Target, a DUF403 domain-containing protein from Bradyrhizobium: MHRYVARANVDHYLEILKDTNLTTQRRSTTIALLIAELDKLGEDGEHLEFAETKVAGSRQLVAQAASRRDSLALGTSEREDAERRLIHLENVHTVLDDFCHRLRHRIGSRPA

Starting minibinder: LVNQILLSLVNTAEEYIYNPSDDSDAAARRAIRRIDDIARKGVKRVGRKGARRIRRVARIMKRLVRRQQRRERAAR

Modelled complex:
């Protein structure tokens, strides 16, 4: 496995997932591809810092989306769109956080 | 084949999350049962590594469904 390719693919899929114009089909496909690439990275522990960086970036995106949602008036289409975007980004963050958690557990549990 | 199973799992969760339902609790239960069914059938068709991936993705998708269910309950 070329680690530069797998990391670049994760970055590419995460960039796609920032797009507000994704169709449901493209979003589902991209999430499935992201999970598959994370599994490739998870085969060794050297990628923990990379993963933690992505989790932190994702957490910041979630915080920014929540702030934007809160700044918009109830009952407007703009606020409803902001809510959907927040939910989407929280879901992406959950995928990344799960990967980091599993990778930390794998490193801490490695047999001697 | 593994990627098709993973896509089915993701799509099932997102259909619940992004499509409003009159009875969101019943819809969540249906989504979770379908995720479990897809995973159960899928692990029989793949090797050990693929089966672990399927089970992992199924767990993540159910977590997302339950989070959305909690959001729906809080909004009532």
């Amino acid at each position: 496995m070329h680690r530069y390719v797998a990391r670049a693919n994760v970055d590419h899929y995460l960039e796609i997932l920032k797009d507000t114009n994704l169709t449901t089909q493209r979003r589902s496909t991209t999430i499935a591809l992201l999970i598959a690439e994370l599994d490739k990275l998870g085969e060794d522990g050297e990628h923990l810092e990379f993963a933690e960086t992505k989790v932190a970036g994702s957490r910041q995106l979630v915080a920014q989306a929540a702030s934007r949602r809160d700044s918009l008036a109830l009952g407007t289409s703009e606020r409803e769109d902001a809510e959907r975007r927040l939910i989407h980004l929280e879901n992406v963050h959950t995928v990344l956080d799960d990967f980091c958690h599993r990778l930390r557990h794998r490193i801490g549990s490695r047999p001697a | 084949l593994v990627n098709q199973i993973l896509l089915s799992l993701v799509n099932t969760a997102e259909e619940y999350i992004y499509n409003p339902s009159d009875d969101s609790d019943a819809a969540a239960r249906r989504a979770i049962r379908r995720i479990d069914d897809i995973a159960r059938k899928g692990v029989k068709r793949v090797g050990r590594k693929g089966a672990r991936r399927i089970r992992r993705v199924a767990r993540i998708m159910k977590r997302l469904v339950r989070r959305q269910q909690r959001r729906e309950r809080a909004a009532r």

All structures and binding outcomes described here were computational predictions, not measurements.

## Round 1: L64S

The replacement L64S, in binder helix 3, greatly reduced predicted binding relative to the starting design, which remained the baseline. Leucine had rested against target N91 and T94, whereas serine only hydrogen-bonded to N91. Nonpolar bulk probably covered this patch better than a small hydroxyl side chain could, even though both target residues are polar.

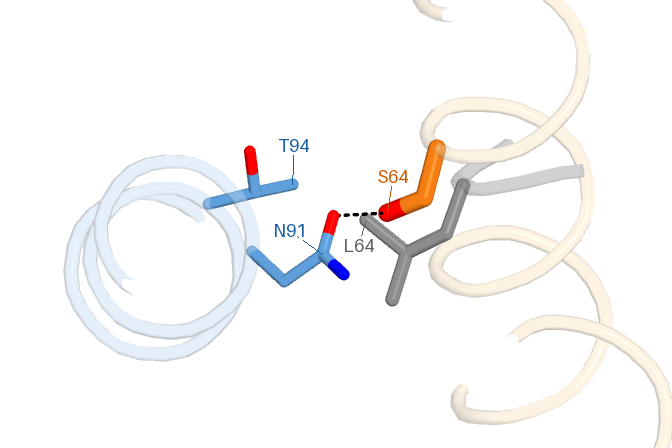
L64S beside target N91 and T94, with the old side chain in gray, the new one in orange and target residues in blue. In every panel, a dashed line is a polar contact in that particular model; the discussion ignores those that don't recur across predictions.

## Round 2: I60N

I60N, also in helix 3, was predicted to be strongly deleterious and was not kept. Isoleucine had lain against target D98. The variant could not be placed reliably on the target, so its contacts were unknown, but a polar amide may have been a poor substitute for hydrophobic packing.

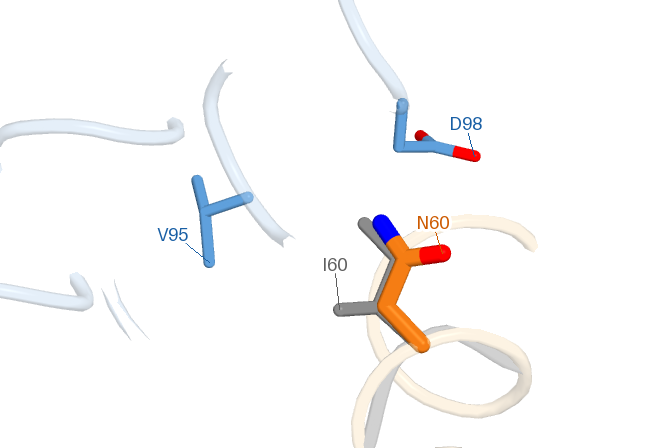
I60N laid onto the earlier design's pose, near target V95 and D98.

## Round 3: R71L

With R71L, predicted affinity was much lower, and the baseline stood. This helix 3 arginine had both leaned on target I87 and formed a salt bridge with target E90. Leucine held neither contact, presumably because it lacked the reach as well as the charge.

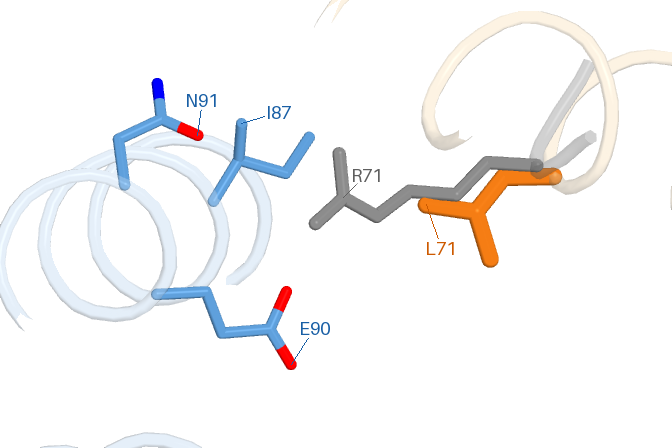
R71L with target I87, E90 and N91.

## Round 4: R59K

R59K left predicted binding essentially unchanged and was not carried forward. Lysine lost the salt bridge from helix 3 to target D98, but binder R63, one turn away, formed one instead. That exchange may have offset the loss.

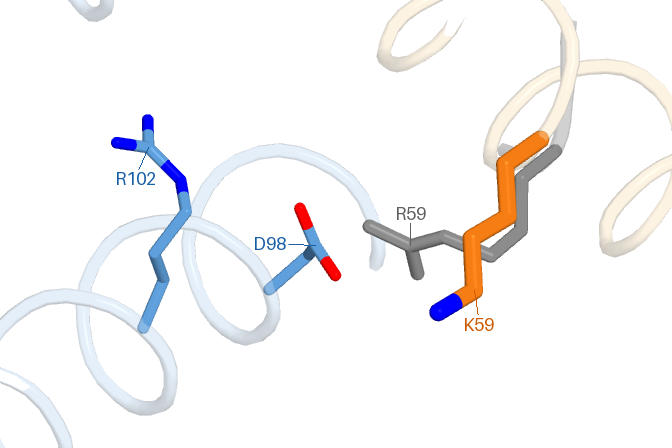
R59K near target D98 and R102.

## Round 5: L6T

The helix 1 replacement L6T greatly improved predicted binding and entered the baseline. Leucine had made no lasting contact with the target, whereas threonine settled against target A32. Binder E14 also gained a hydrogen bond to the backbone of target S28, while binder Y18 lost contact with target I87. The smaller side chain may have let helix 1 seat more closely.

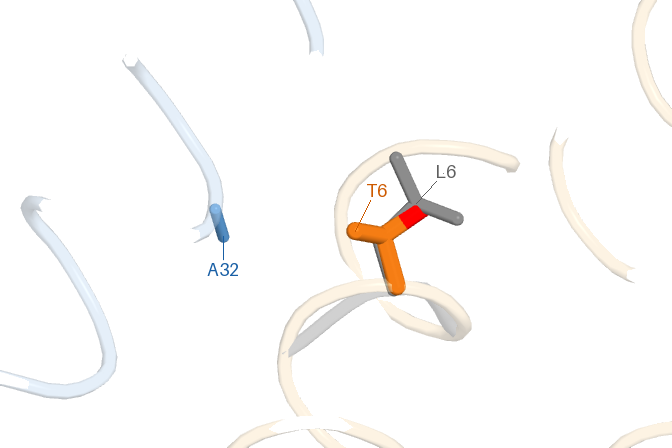
L6T beside target A32.

## Round 6: R53S and I60E

The variant carrying R53S and I60E was predicted to bind far worse and was dropped. In helix 3, R53 had touched target A36 and formed a salt bridge with target D39, while I60 had met target D98. No dependable binding arrangement emerged for the variant. Losing the bridge and placing a carboxylate near D98 were both plausible causes, and their effects could not be separated.

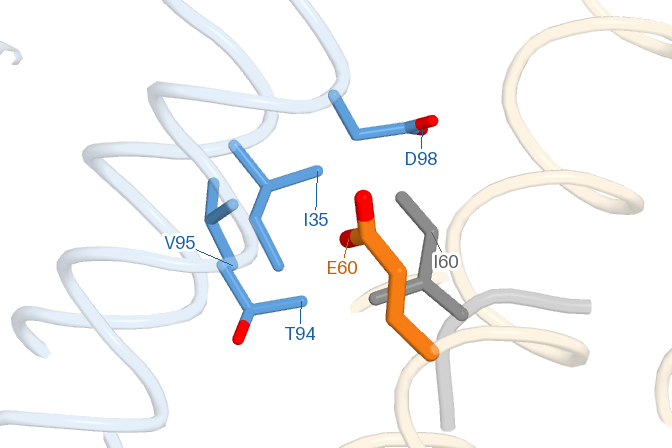
I60E with target I35, T94, V95 and D98.

## Round 7: V10A

The predicted effect of V10A was strongly negative, so valine stayed. From helix 1, it had fitted against target S28, I31 and A32, of which alanine reached only S28. Binder T6 also lost its contact with target A32, and binder E14 its bond to the target backbone. Removing two methyl groups apparently loosened the surrounding interface.

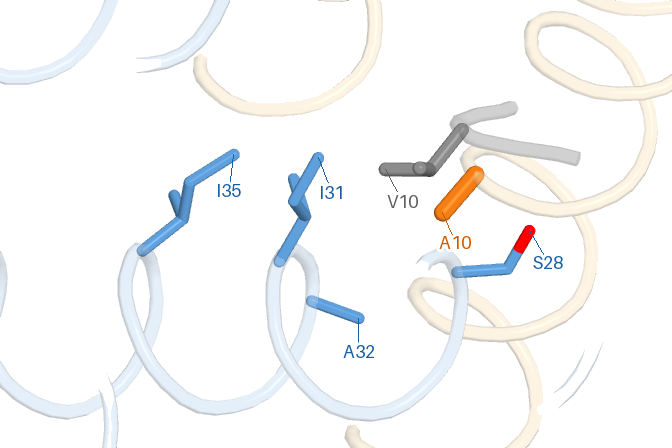
V10A with target S28, I31, A32 and I35.

## Round 8: L7E and R52A

Together, L7E and R52A were predicted to be beneficial, and both joined the baseline. In helix 1, leucine had contacted target S28, T29 and A32; glutamate kept the first two and added a hydrogen bond to T29. Binder position 52, in helix 3, had no persistent target contact before or after. The new bond offered a possible explanation, but neither replacement was tested alone.

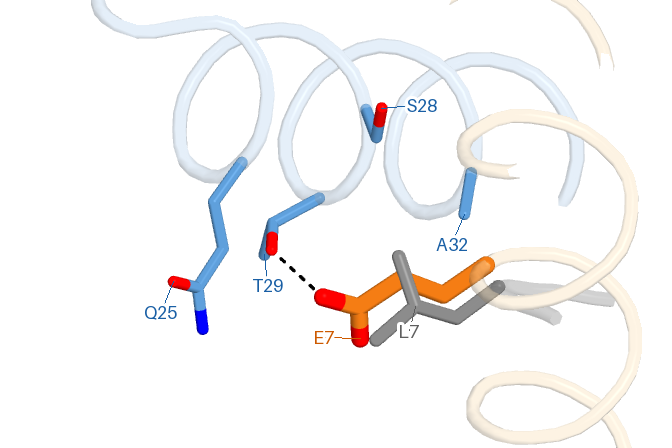
L7E beside target Q25, S28, T29 and A32.

## Round 9: N11H and R56D

Combining N11H with R56D was predicted to be neutral, and neither was retained. In helix 1, histidine exchanged a hydrogen bond to target S28 for one to Q25 and lay against both residues. In helix 3, R56 had paired with target D39 while sitting near the like charge of target R102; aspartate paired with R102 instead. These trades may have roughly balanced.

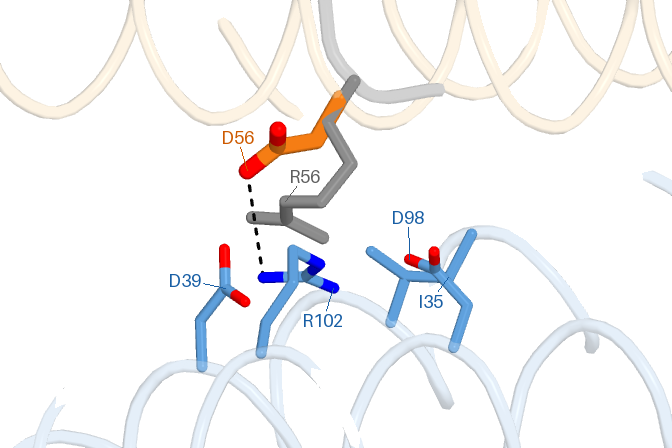
R56D with target I35, D39, D98 and R102.

## Round 10: Y18G and V57Y

Predicted affinity was about the same with Y18G and V57Y, leaving the baseline in place. Glycine gave up the helix 1 tyrosine's contacts with target R27 and H88. The new tyrosine in helix 3 kept valine's contact with target I35 and added packing and a hydrogen bond at target D39. Either a gain offset a loss, or neither replacement mattered much.

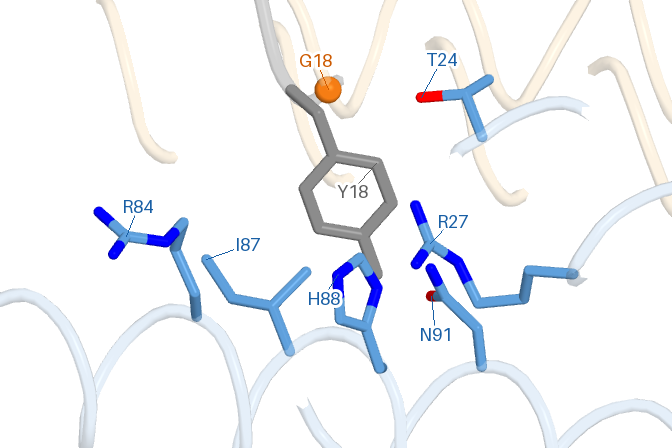
Y18G near target T24, R27, I87 and H88.

## Round 11: N11T and L64T

The pair N11T and L64T sharply reduced predicted binding and was discarded. Binder T11 preserved the hydrogen bond to target S28, whereas binder T64 kept contact with target N91 but lost T94. Given the result for L64S, the loss of leucine was the likelier cause, although a contribution from N11T could not be excluded.

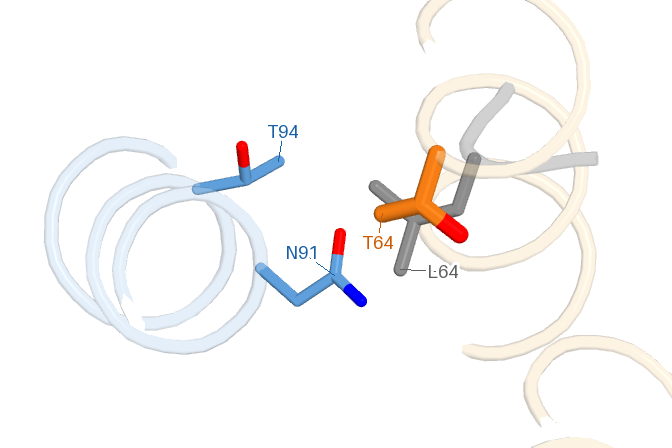
L64T beside target N91 and T94.

## Round 12: E7D

The E7D variant was predicted to bind worse, so glutamate remained. Aspartate still touched and hydrogen-bonded to target T29 but no longer lay against target S28. Because the charge was conserved, the penalty probably reflected a less favorable fit of the carboxylate on a shorter side chain.

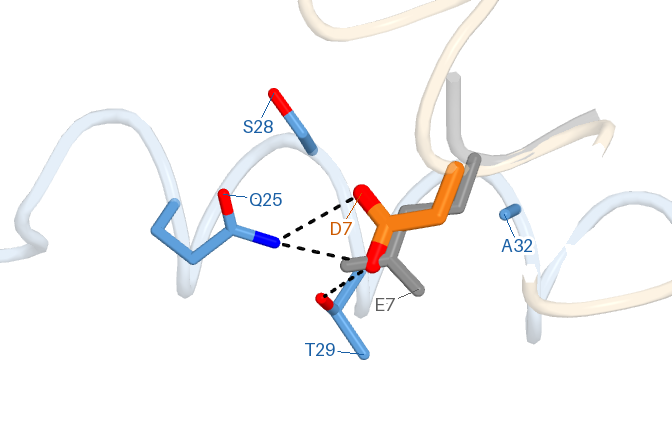
E7D with target Q25, S28, T29 and A32.

## Round 13: R53Y

R53Y had a large negative predicted effect and was not adopted. Tyrosine preserved arginine's packing against target I35 and A36 and hydrogen-bonded to the backbone of target A32, but the salt bridge with target D39 disappeared. Binder N11 also lost its bond to target S28. An aromatic ring seemed unable to stand in for a positive charge beside this acidic residue.

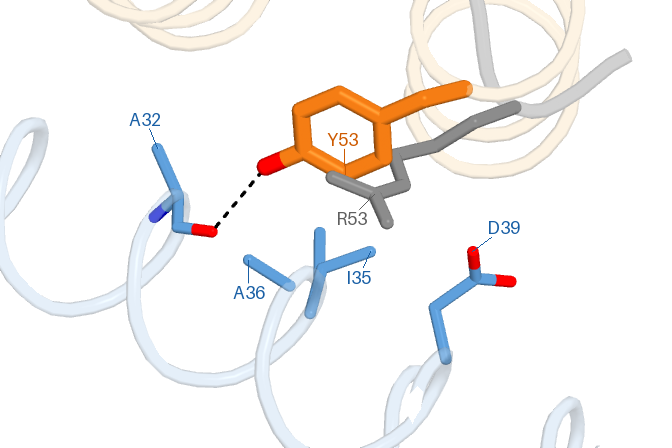
R53Y with target A32, I35, A36 and D39.

## Round 14: V10A

Repeated on the baseline that now held E7 and A52, V10A again gave much lower predicted affinity and was rejected. Alanine kept target S28 but lost I31, and binder N11 and R53 lost contacts with target S28 and I35, respectively. The recurring loss at I31 suggested that valine supplied important hydrophobic packing there.

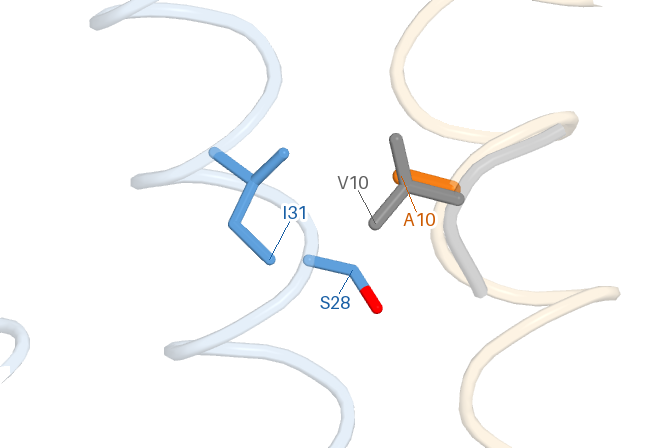
V10A beside target S28 and I31.

## Round 15: Y18D

Predicted binding improved with Y18D, which became part of the baseline. Tyrosine had rested against target R27 and H88, whereas aspartate hydrogen-bonded to target T24 and H88. The gain came even though binder E14 lost its packing against target R27 and a hydrogen bond to target S28. This polar patch appeared to suit a hydrogen-bond acceptor better than a bulky ring.

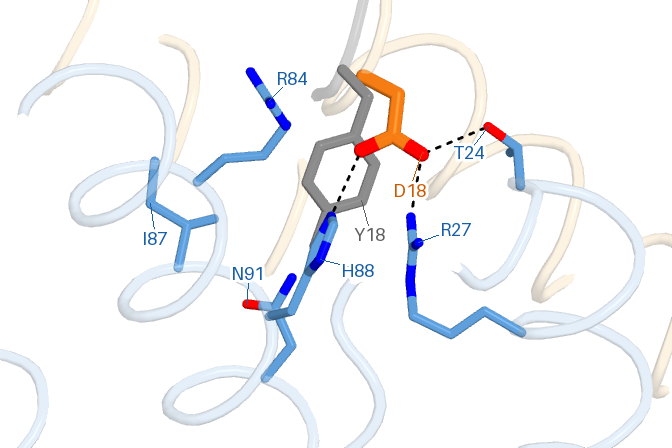
Y18D near target T24, R27, R84 and H88.

## Round 16: V10A and N11S

V10A combined with N11S was predicted to be highly deleterious, and the baseline was kept. Alanine again failed to reach target I31. Asparagine had hydrogen-bonded to target Q25 and S28, while serine only grazed S28. Binder T6 and R53 lost packing as well. V10A alone had already carried a large penalty, so the share due to N11S was unclear.

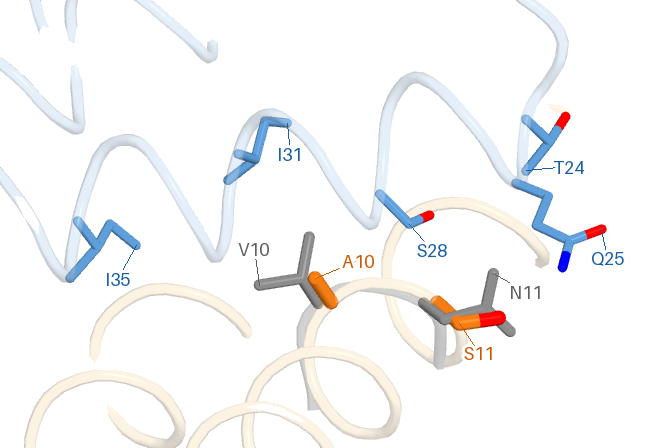
N11S and V10A with target Q25, S28, I31 and I35.

## Round 17: E14D and I60L

With E14D and I60L, predicted binding was effectively unchanged, and neither was carried forward. Shortening the helix 1 acid exchanged a salt bridge with target R27 for a hydrogen bond to target S28. Leucine kept the contact with target D98 and added target V95, consistent with binder position 60 accepting another hydrophobic residue of similar size.

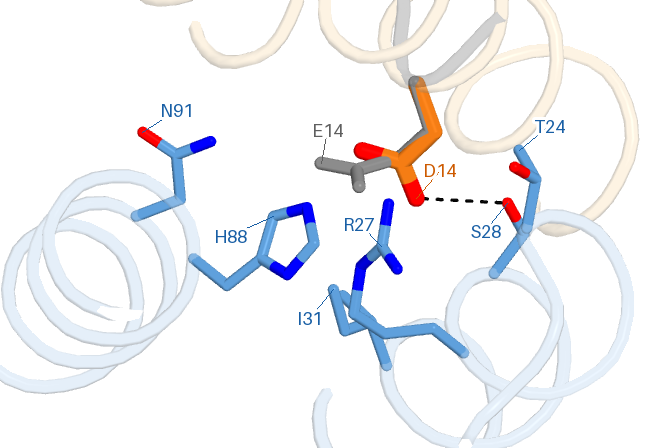
E14D near target T24, R27, S28 and I31.

## Round 18: E7V

The predicted effect of E7V was negligible, and glutamate stayed in the baseline. It had been hydrogen-bonded to target Q25 and T29, whereas valine sat against target A32. Nonpolar packing may have compensated for the lost bonds, implying that a negative charge was not essential here.

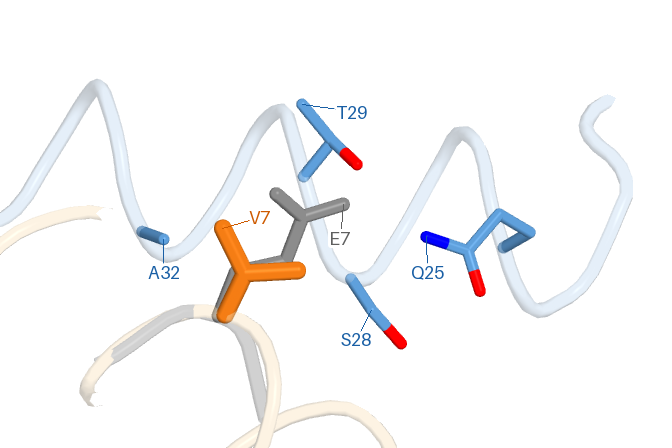
E7V with target Q25, S28, T29 and A32.

## Round 19: D18E and R63S

The variant with D18E and R63S was predicted to bind about as well as the baseline and did not displace it. Glutamate kept the hydrogen bond to target H88 and added packing there, but lost the bond to target T24. In helix 3, R63 had only brushed target T94, so serine's lack of contact probably cost little.

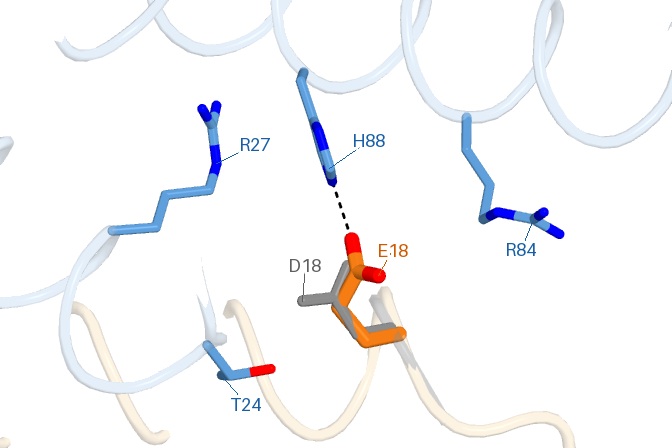
D18E near target T24, R27, R84 and H88.

## Overall result

The best design was the baseline set in round 15. It carried L6T, L7E, Y18D and R52A and was predicted to bind far better than the starting design.

Final sequence: LVNQITESLVNTAEEYIDNPSDDSDAAARRAIRRIDDIARKGVKRVGRKGAARIRRVARIMKRLVRRQQRRERAAR

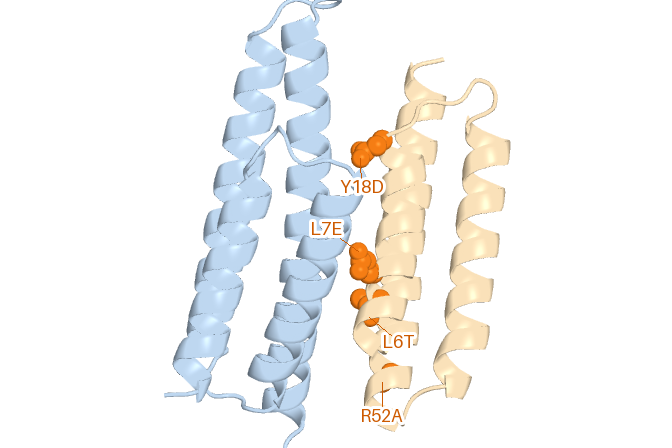
The final complex, with the target in pale blue, the binder in pale orange and side chains that differ from the start as orange spheres.

## What the predictions favored

On binder helix 1, the predictions favored threonine over leucine at position 6, against target A32, and valine at position 10, large enough to reach target I31. Position 18 did best with an acid that could hydrogen-bond to target H88. Position 7 accepted either glutamate, bonding to target Q25 and T29, or valine, against target A32. Binder N11 and E14 added polar contacts, although each could be replaced within a neutral pair.

On binder helix 3, the predictions favored sizeable aliphatic side chains at positions 60 and 64, covering the target surface from N91 to D98. These were flanked by arginines 53 and 71, which combined packing with salt bridges to target D39 and E90, respectively. Binder positions 56, 57, 59 and 63 appeared more permissive, though only 59 was varied alone.

The predictions disfavored alanine at binder position 10, aspartate at 7, the polar residues tried at 60 and 64, and uncharged replacements at 53 or 71. At positions 53 and 64, a new hydrogen bond did not make up for losing a salt bridge or hydrophobic packing.